Reshaping a minibinder against an alkaline-shock protein

The surface this binder covered was mostly helical, a patch of nonpolar side chains bordered by charged ones. It belongs to an alkaline-shock protein from an unclassified Candidatus Sumerlaeota, and the sequence used may be a single domain. The binder had 68 residues and faced the target with its second and third helices.

Target: MLGEIKIENEVVAKIASLTAVEVDGIVGLVGKFSIGEMLGRKDVDKGVVVAIDGSSVTINVEVNVEYGINIYDACHRLQRQVKDSVEEMTGLVVDRVNVNVRDILVPPRESKERGHAKTA

Starting binder: SAIEAAAKAIAGMDEPQARAAFRVALERLRRARENGGSEEDIEELFELVGVLALRLLRLRRERRRRRQ

Co-folded model of the target and the binder:
């Protein structure tokens, strides 16, 4: 194959972000600037940084997690699901998925208080 | 409207079909970038890649739920 890796970093980041938001207990991704955002692109996958070095793929994911969950279990499921999805969909070999938990959040519609607001 | 029609077709794909389409979309995106394709074409291809990726993830999740 000529030139570049078959799969670009932004594609891997997209797969990882889509996978991560579907993991139970993950409230959302927490972004630092990605290369795409620094270049003014709108489709920035905040909270995911991908490094591809030859055949070695490292994925760094920064997330917020839901209050009251087993954080270690949620992060382990996230690592497994991201690795499996990226490898299955791209054929790349993922060496490492690093998960950084930035914050623990109470979901907007389910506070620990009894003052439940109506869904609008 | 072309992306809407594509999304509808993608919604009907099974996992092998979606995987094949995903690989084709990826190759087209790569070639468009190498050959200096228009920014608009590249953006459309990346969006298509995203829709196919989401379809594959959903098919995979459905398969896991049905494994008894």
């Amino acid at each position: 194959m000529l030139g570049e890796i078959k799969i670009e970093n932004e594609v891997v980041a997209k797969i990882a972000s889509l996978t991560a938001v579907e993991v139970d207990g993950i409230v959302g991704l927490v972004g630092k600037f990605s290369i795409g955002e620094m270049l003014g692109r709108k489709d920035v996958d905040k909270g995911v940084v991908v490094a591809i070095d030859g055949s070695s793929v490292t994925i760094n994911v920064e997330v917020n997690v839901e209050y009251g969950i087993n954080i270690y279990d949620a992060c382990h499921r996230l690592q497994r699901q991201v690795k499996d999805s990226v490898e299955e969909m791209t054929g790349l070999v993922v060496d490492r998925v690093n998960v950084n938990v930035r914050d623990i959040l109470v979901p907007p519609r389910e506070s620990k208080e009894r003052g439940h607001a109506k869904t609008a | 409207s072309a992306i809407e029609a594509a999304a509808k077709a993608i919604a009907g794909m099974d996992e092998p079909q979606a995987r094949a389409a995903f690989r084709v979309a990826l190759e087209r995106l790569r070639r468009a970038r190498e050959n200096g394709g228009s920014e608009e074409d590249i953006e459309e291809l990346f969006e298509l890649v995203g829709v196919l990726a989401l379809r594959l993830l959903r098919l995979r999740r459905e398969r896991r739920r049905r494994r008894q």

Every structure and binding outcome here was computed, and nothing was measured. Each design was built from the best one so far, the baseline, and compared with it. All changes were to the binder.

The first design was R23->Q, and the predicted call was no difference. On helix 2, the arginine had made no lasting contact, while glutamine hydrogen-bonded to the backbone of target M89. That bond may only have repaid the cost of displacing water. The change was not kept.

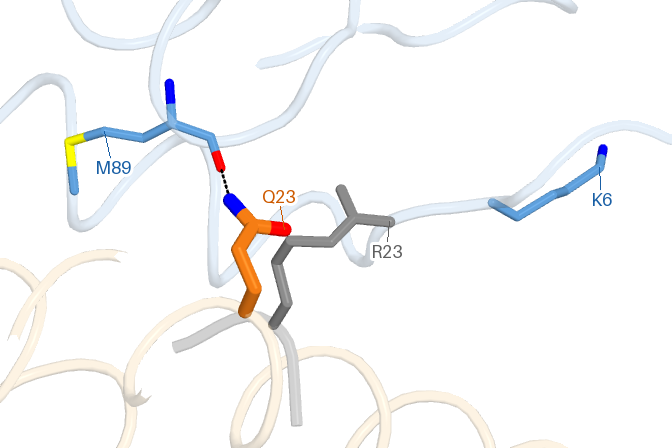
R23->Q near target K6 and M89, with the old side chain gray, the new one orange and target residues blue. Dashes in these pictures mark polar contacts in a single prediction; some don't hold up in repeat predictions, and the text doesn't count them.

From what the model said, R23->Q with F46->S and L56->V likely diminished binding greatly. The binder could no longer be placed reliably. On helix 3, F46 had covered target E10, V11 and K14, and L56 had rested against target M89. Since R23->Q was harmless alone, shrinking one or both of these nonpolar side chains was the probable cause.

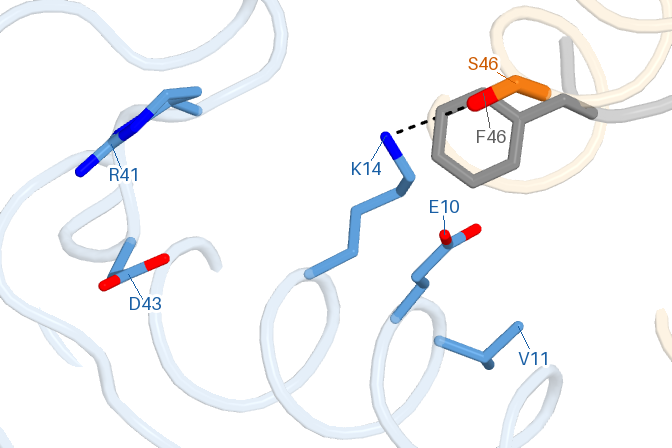
F46->S beside target E10, V11, K14 and R41.

Variant F22->Y with R60->Q, scored against the target, showed a large predicted loss in affinity. No dependable complex emerged. Binder F22 had leaned on target M89, while binder R60 had hydrogen-bonded to target S85 and formed a salt bridge with E88. Burying a hydroxyl or losing the arginine's reach could each have hurt.

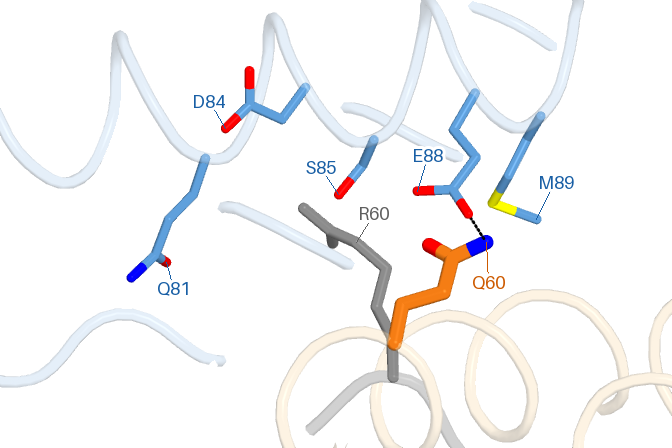
R60->Q with target S85, E88 and M89.

The A53->F variant, set against the baseline, was a far weaker binder in the prediction. The alanine, on helix 3, had only grazed target I15, L18 and M89, which might suggest room to spare. With phenylalanine, however, the binder found no convincing position. A broad, rigid ring probably could not fit between the helices.

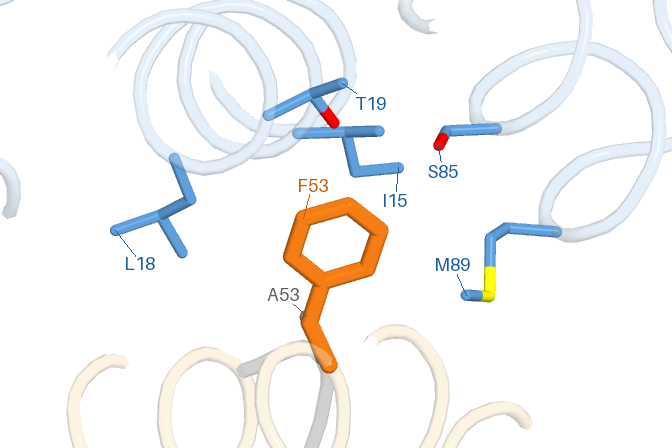
A53->F among target I15, L18 and M89.

For R60->Y, the computed result was a gain in binding over the baseline. Tyrosine gave up the arginine's hydrogen bond to target S85 and salt bridge to E88, and lay against E88 and M89. Its ring plausibly extended the nonpolar cover over the methionine. Elsewhere, binder L54 eased off target L18 and R61 lost a backbone hydrogen bond to target E22, though binder E34 escaped the like charge of target E4. This became the baseline.

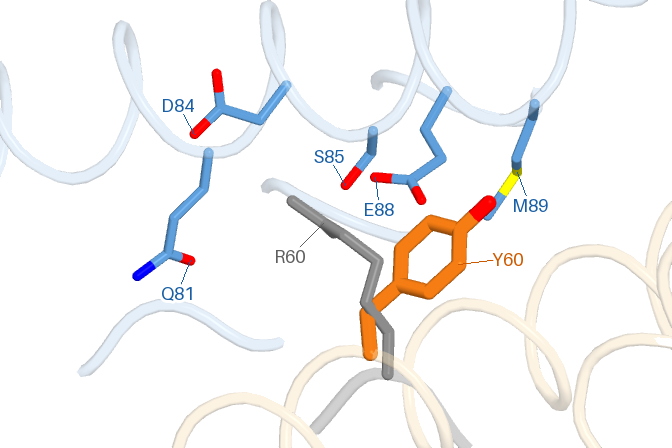
R60->Y beside target S85, E88 and M89.

Next came Y60->K, and the predicted call was worse. Lysine restored a salt bridge to target E88 but lost the ring's close fit against E88 and M89. An exposed charge pair competes with water, which may be why it made a poor substitute. Y60 stayed.

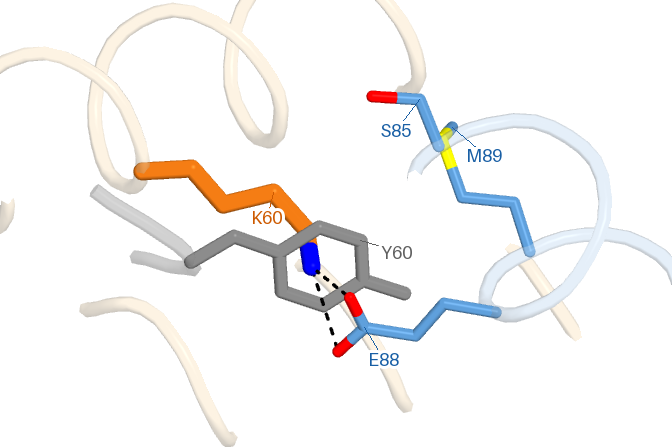
Y60->K with target S85, E88 and M89.

According to the model, R33->K with F46->K likely weakened binding severely. It produced no trustworthy arrangement of the two proteins. Binder R33, on helix 2, had paired with target E10, a role lysine might still fill. Replacing F46 looked more drastic, trading a ring for a charge near target V11 and K14, although the two changes were not separated.

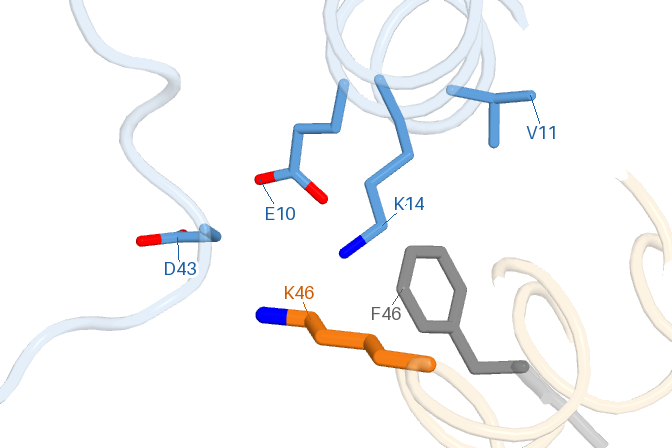
F46->K near target E10, V11 and K14.

Scored against the target, R33->L with L56->F and R58->L gave a steep drop in predicted affinity. The binder's placement became uncertain. Leucines could not maintain the salt bridges from binder R33 to target E10 or from binder R58 to target E22, and phenylalanine added bulk where L56 had met target M89. Any of these could have contributed.

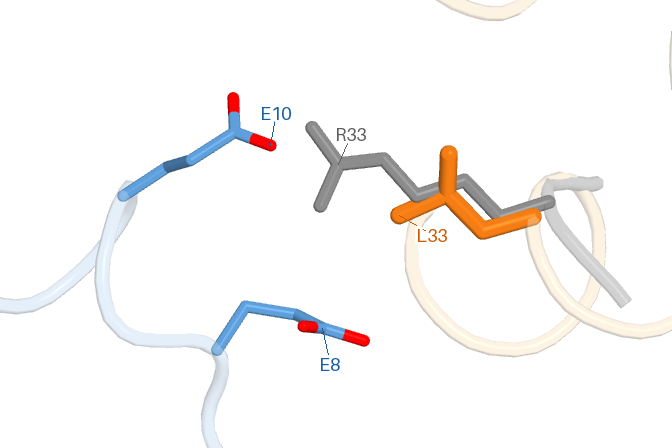
R33->L near target E8 and E10, with the variant overlaid on the earlier design's pose.

Set against the baseline, R30->E was predicted to be an equivalent binder. The arginine on helix 2 had just brushed target K6, and glutamate settled against it without forming a salt bridge. Reversing the charge beside this loop apparently mattered little, so R30 stayed.

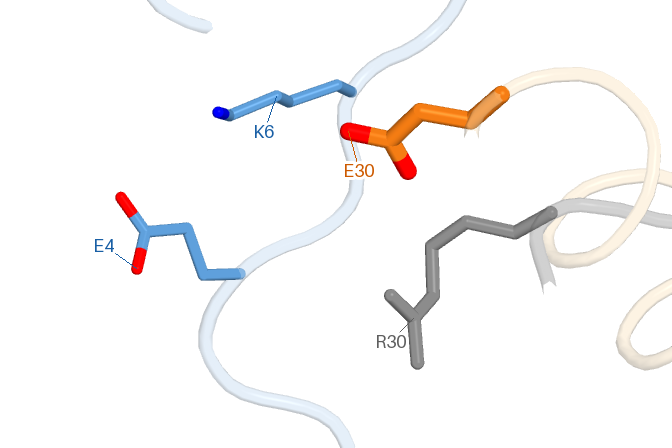
R30->E with target E4 and K6.

For L26->V with L54->A and Y60->P, computed binding came out at parity with the baseline. Valine only skimmed target V11, where leucine had sat firmly, and position 54 remained marginal. Proline lost the tyrosine's contacts with target E88 and M89. Binder R30 moved against target K6, but F46 left target V11 and R63 lost its salt bridge to target E88. The contacts did not explain the tie, especially with a proline in a helix. None of these changes was kept.

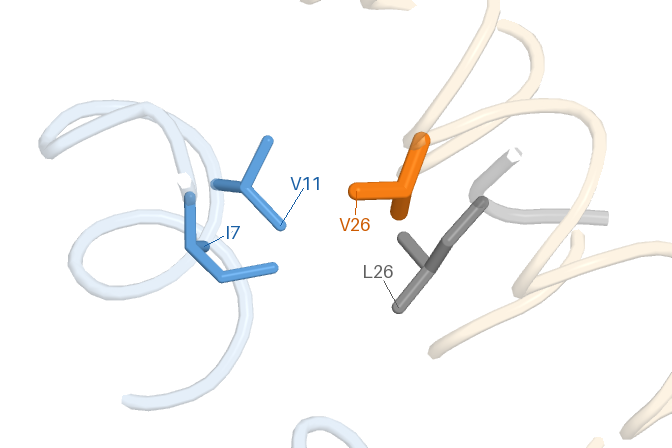
L26->V beside target I7 and V11.

The following design combined F22->R, R33->K and R58->Q, and the predicted call was far worse. No reliable bound structure was found. A charge replaced the ring that had touched target M89, the partner of target E10 became shorter, and the partner of target E22 became neutral. Burying arginine seemed costly, but the blame could not be divided.

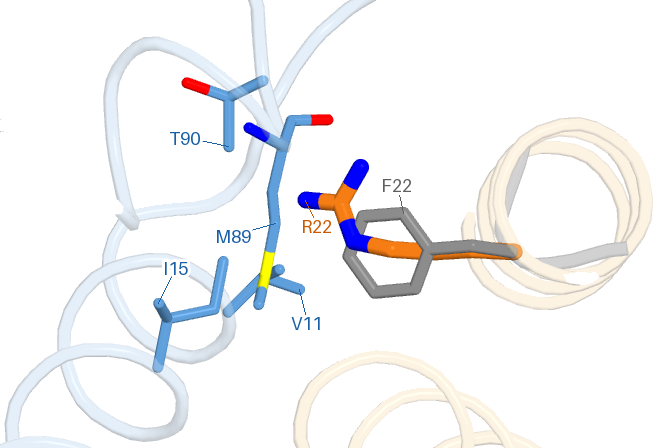
F22->R near target V11, I15 and M89, with the variant superimposed on the earlier design's pose.

Going by the model, A53->L with R61->H and R63->H likely cut binding sharply. The complex could not be modelled with confidence. Branched leucine may have crowded target I15, L18 and M89. Histidine, short and usually uncharged, was also an unlikely replacement for the helix 3 arginines that had paired with target E22 and E88.

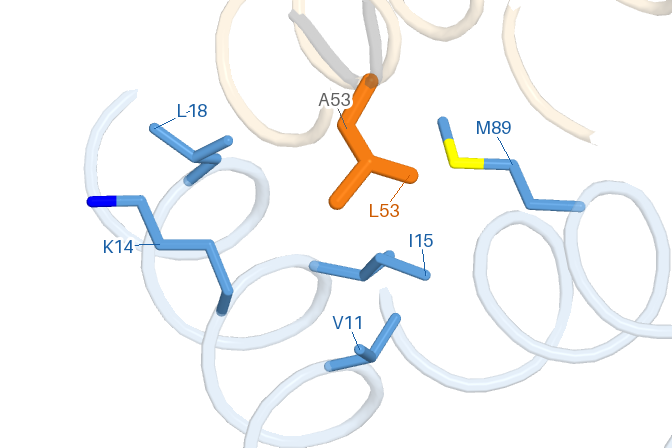
A53->L among target I15, L18 and M89, with the variant placed in the earlier design's pose.

Variant L29->Y with L57->I showed a gain in predicted affinity. On helix 2, L29 had scarcely reached target V11, whereas tyrosine lay against I7 and V11 and hydrogen-bonded to E10. On helix 3, isoleucine kept the leucine's contacts with target L18 and M89 and added T19. Both appeared to fit more fully, though neither was tested alone. The pair entered the baseline.

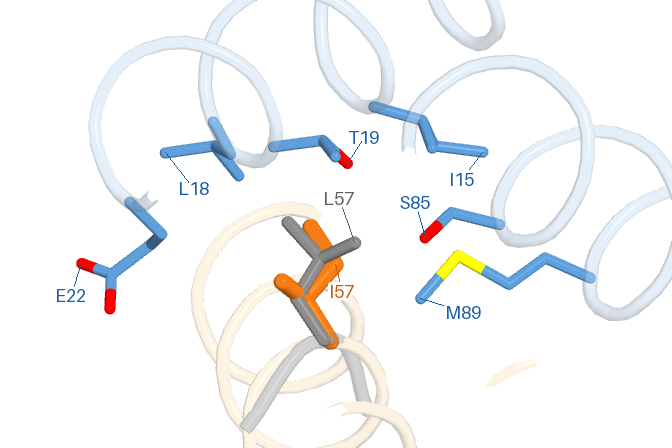
L57->I with target L18, T19 and M89, with the old binder overlaid on the new pose.

Compared with that baseline, R30->Q with G50->A and R61->K was a stronger binder by prediction. Binder R30, which by then had a salt bridge to target E8, gave way to a glutamine hydrogen-bonded to the backbone of target K6. Alanine, a better helix former than glycine, put a methyl group against target K14 and L39. Lysine kept the salt bridge to target E22 and added one to D24, plus a hydrogen bond to the E22 backbone. Binder Y29 and R33 also closed in on target E8. The credit could not be split, and all three changes were carried forward.

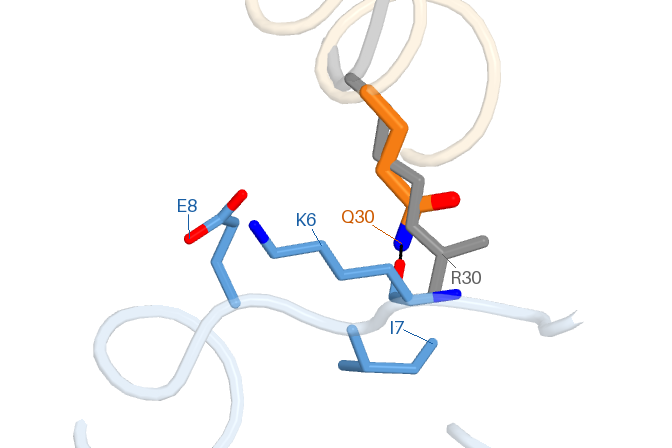
R30->Q beside target K6, I7 and E8.

For E43->M with F46->D and L54->A, the computed result was a large loss of binding. Binder F46 had spread across target E10, V11, K14, G40, R41 and V44. Aspartate formed a salt bridge with K14 but abandoned that broad contact and sat near the like charge of E10. Position 43 lost a faint touch on target R41, position 54 shifted from target E22 to L18, and binder V51 left target L39. Losing the ring was the likeliest cause, though it was not isolated.

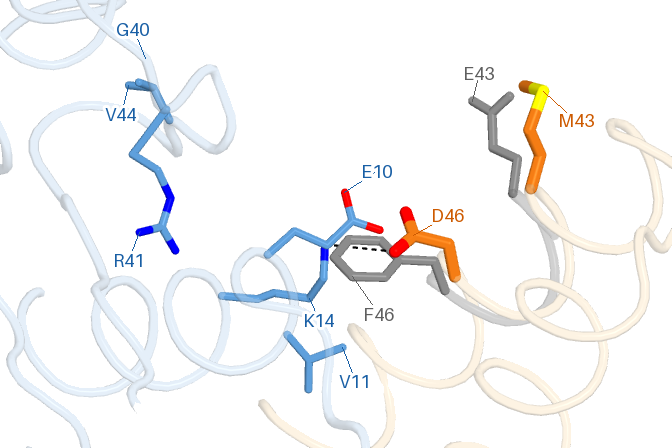
F46->D and E43->M with target E10, V11, K14, G40, R41 and V44.

For Q30->M with A53->M and I57->V, the predicted call was no difference. M53 reached beyond the alanine's contact with target M89 to V11, K14, I15 and L18, suggesting that a flexible chain could fit where a ring had not. Meanwhile, M30 lost the hydrogen bond to target K6, V57 lost target M89, and binder Y29 loosened from target E8, E10 and V11. Gains and losses may have cancelled, and the baseline stood.

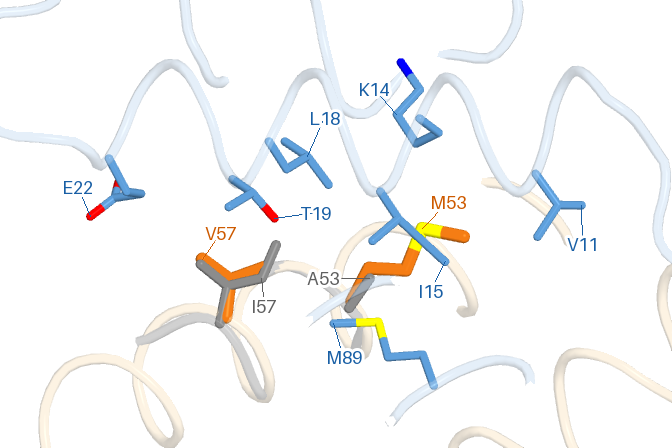
I57->V and A53->M among target V11, K14, I15, L18, T19 and M89.

As the model had it, R19->K with L56->R likely diminished binding. Position 19, on helix 2, made no steady contact before or after. R56 still touched target M89 and added a salt bridge to E88, but binder Y60 slipped from target S85 and V51 from target L39. The new charge pair perhaps did not repay those losses and the removal of a nonpolar side chain.

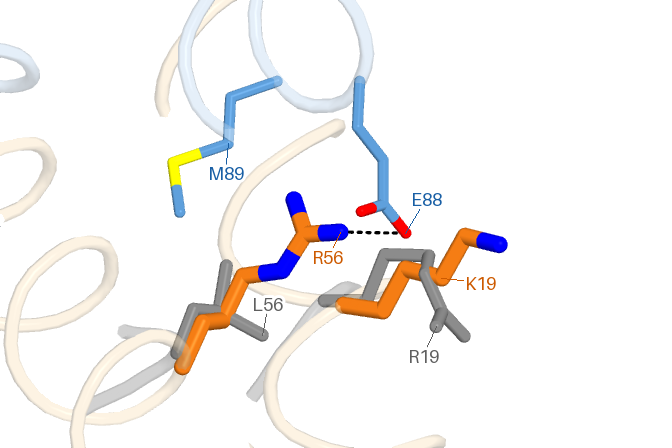
L56->R and R19->K with target E88 and M89.

The best design overall carried L29->Y, R30->Q, G50->A, L57->I, R60->Y and R61->K. It was predicted to bind far better than the starting design, with a confidently modelled interface.

Final binder: SAIEAAAKAIAGMDEPQARAAFRVALERYQRARENGGSEEDIEELFELVAVLALRLIRLYKERRRRRQ

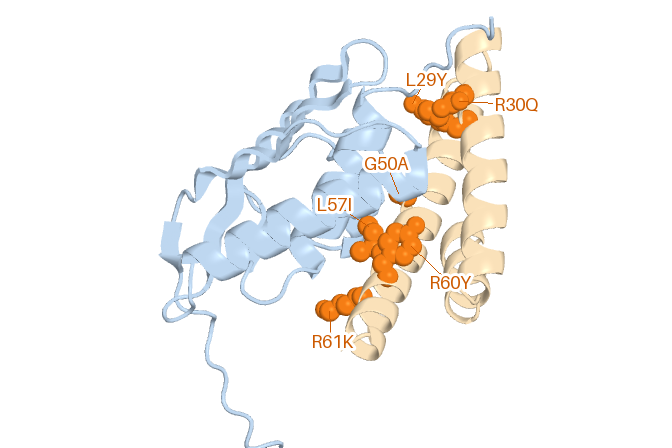
The final complex, with the target pale blue, the binder pale orange and side chains differing from the start as orange spheres.

The predictions favored nonpolar cover over target V11, L18 and M89. Binder F46 made the broadest contact, and every design replacing it fared far worse, though always alongside other changes. F22, L56 and I57 surrounded target M89. Tyrosine at binder position 60 beat arginine and lysine, although one combination tolerated its loss. Position 53 suited alanine and accommodated methionine in one combination, while the best design had alanine at 50 and, at 29, a tyrosine offering both a ring and a hydrogen bond.

Around that center, the predictions favored positive side chains facing acidic ones: binder R33 at target E8 and E10, R58 and K61 around target E22 and D24, and R63 at target E88. Binder positions 23 and 30 were more forgiving. They argued against a rigid ring at 53, small or charged replacements at 46, and trading nonpolar contact for a salt bridge at 56 or 60.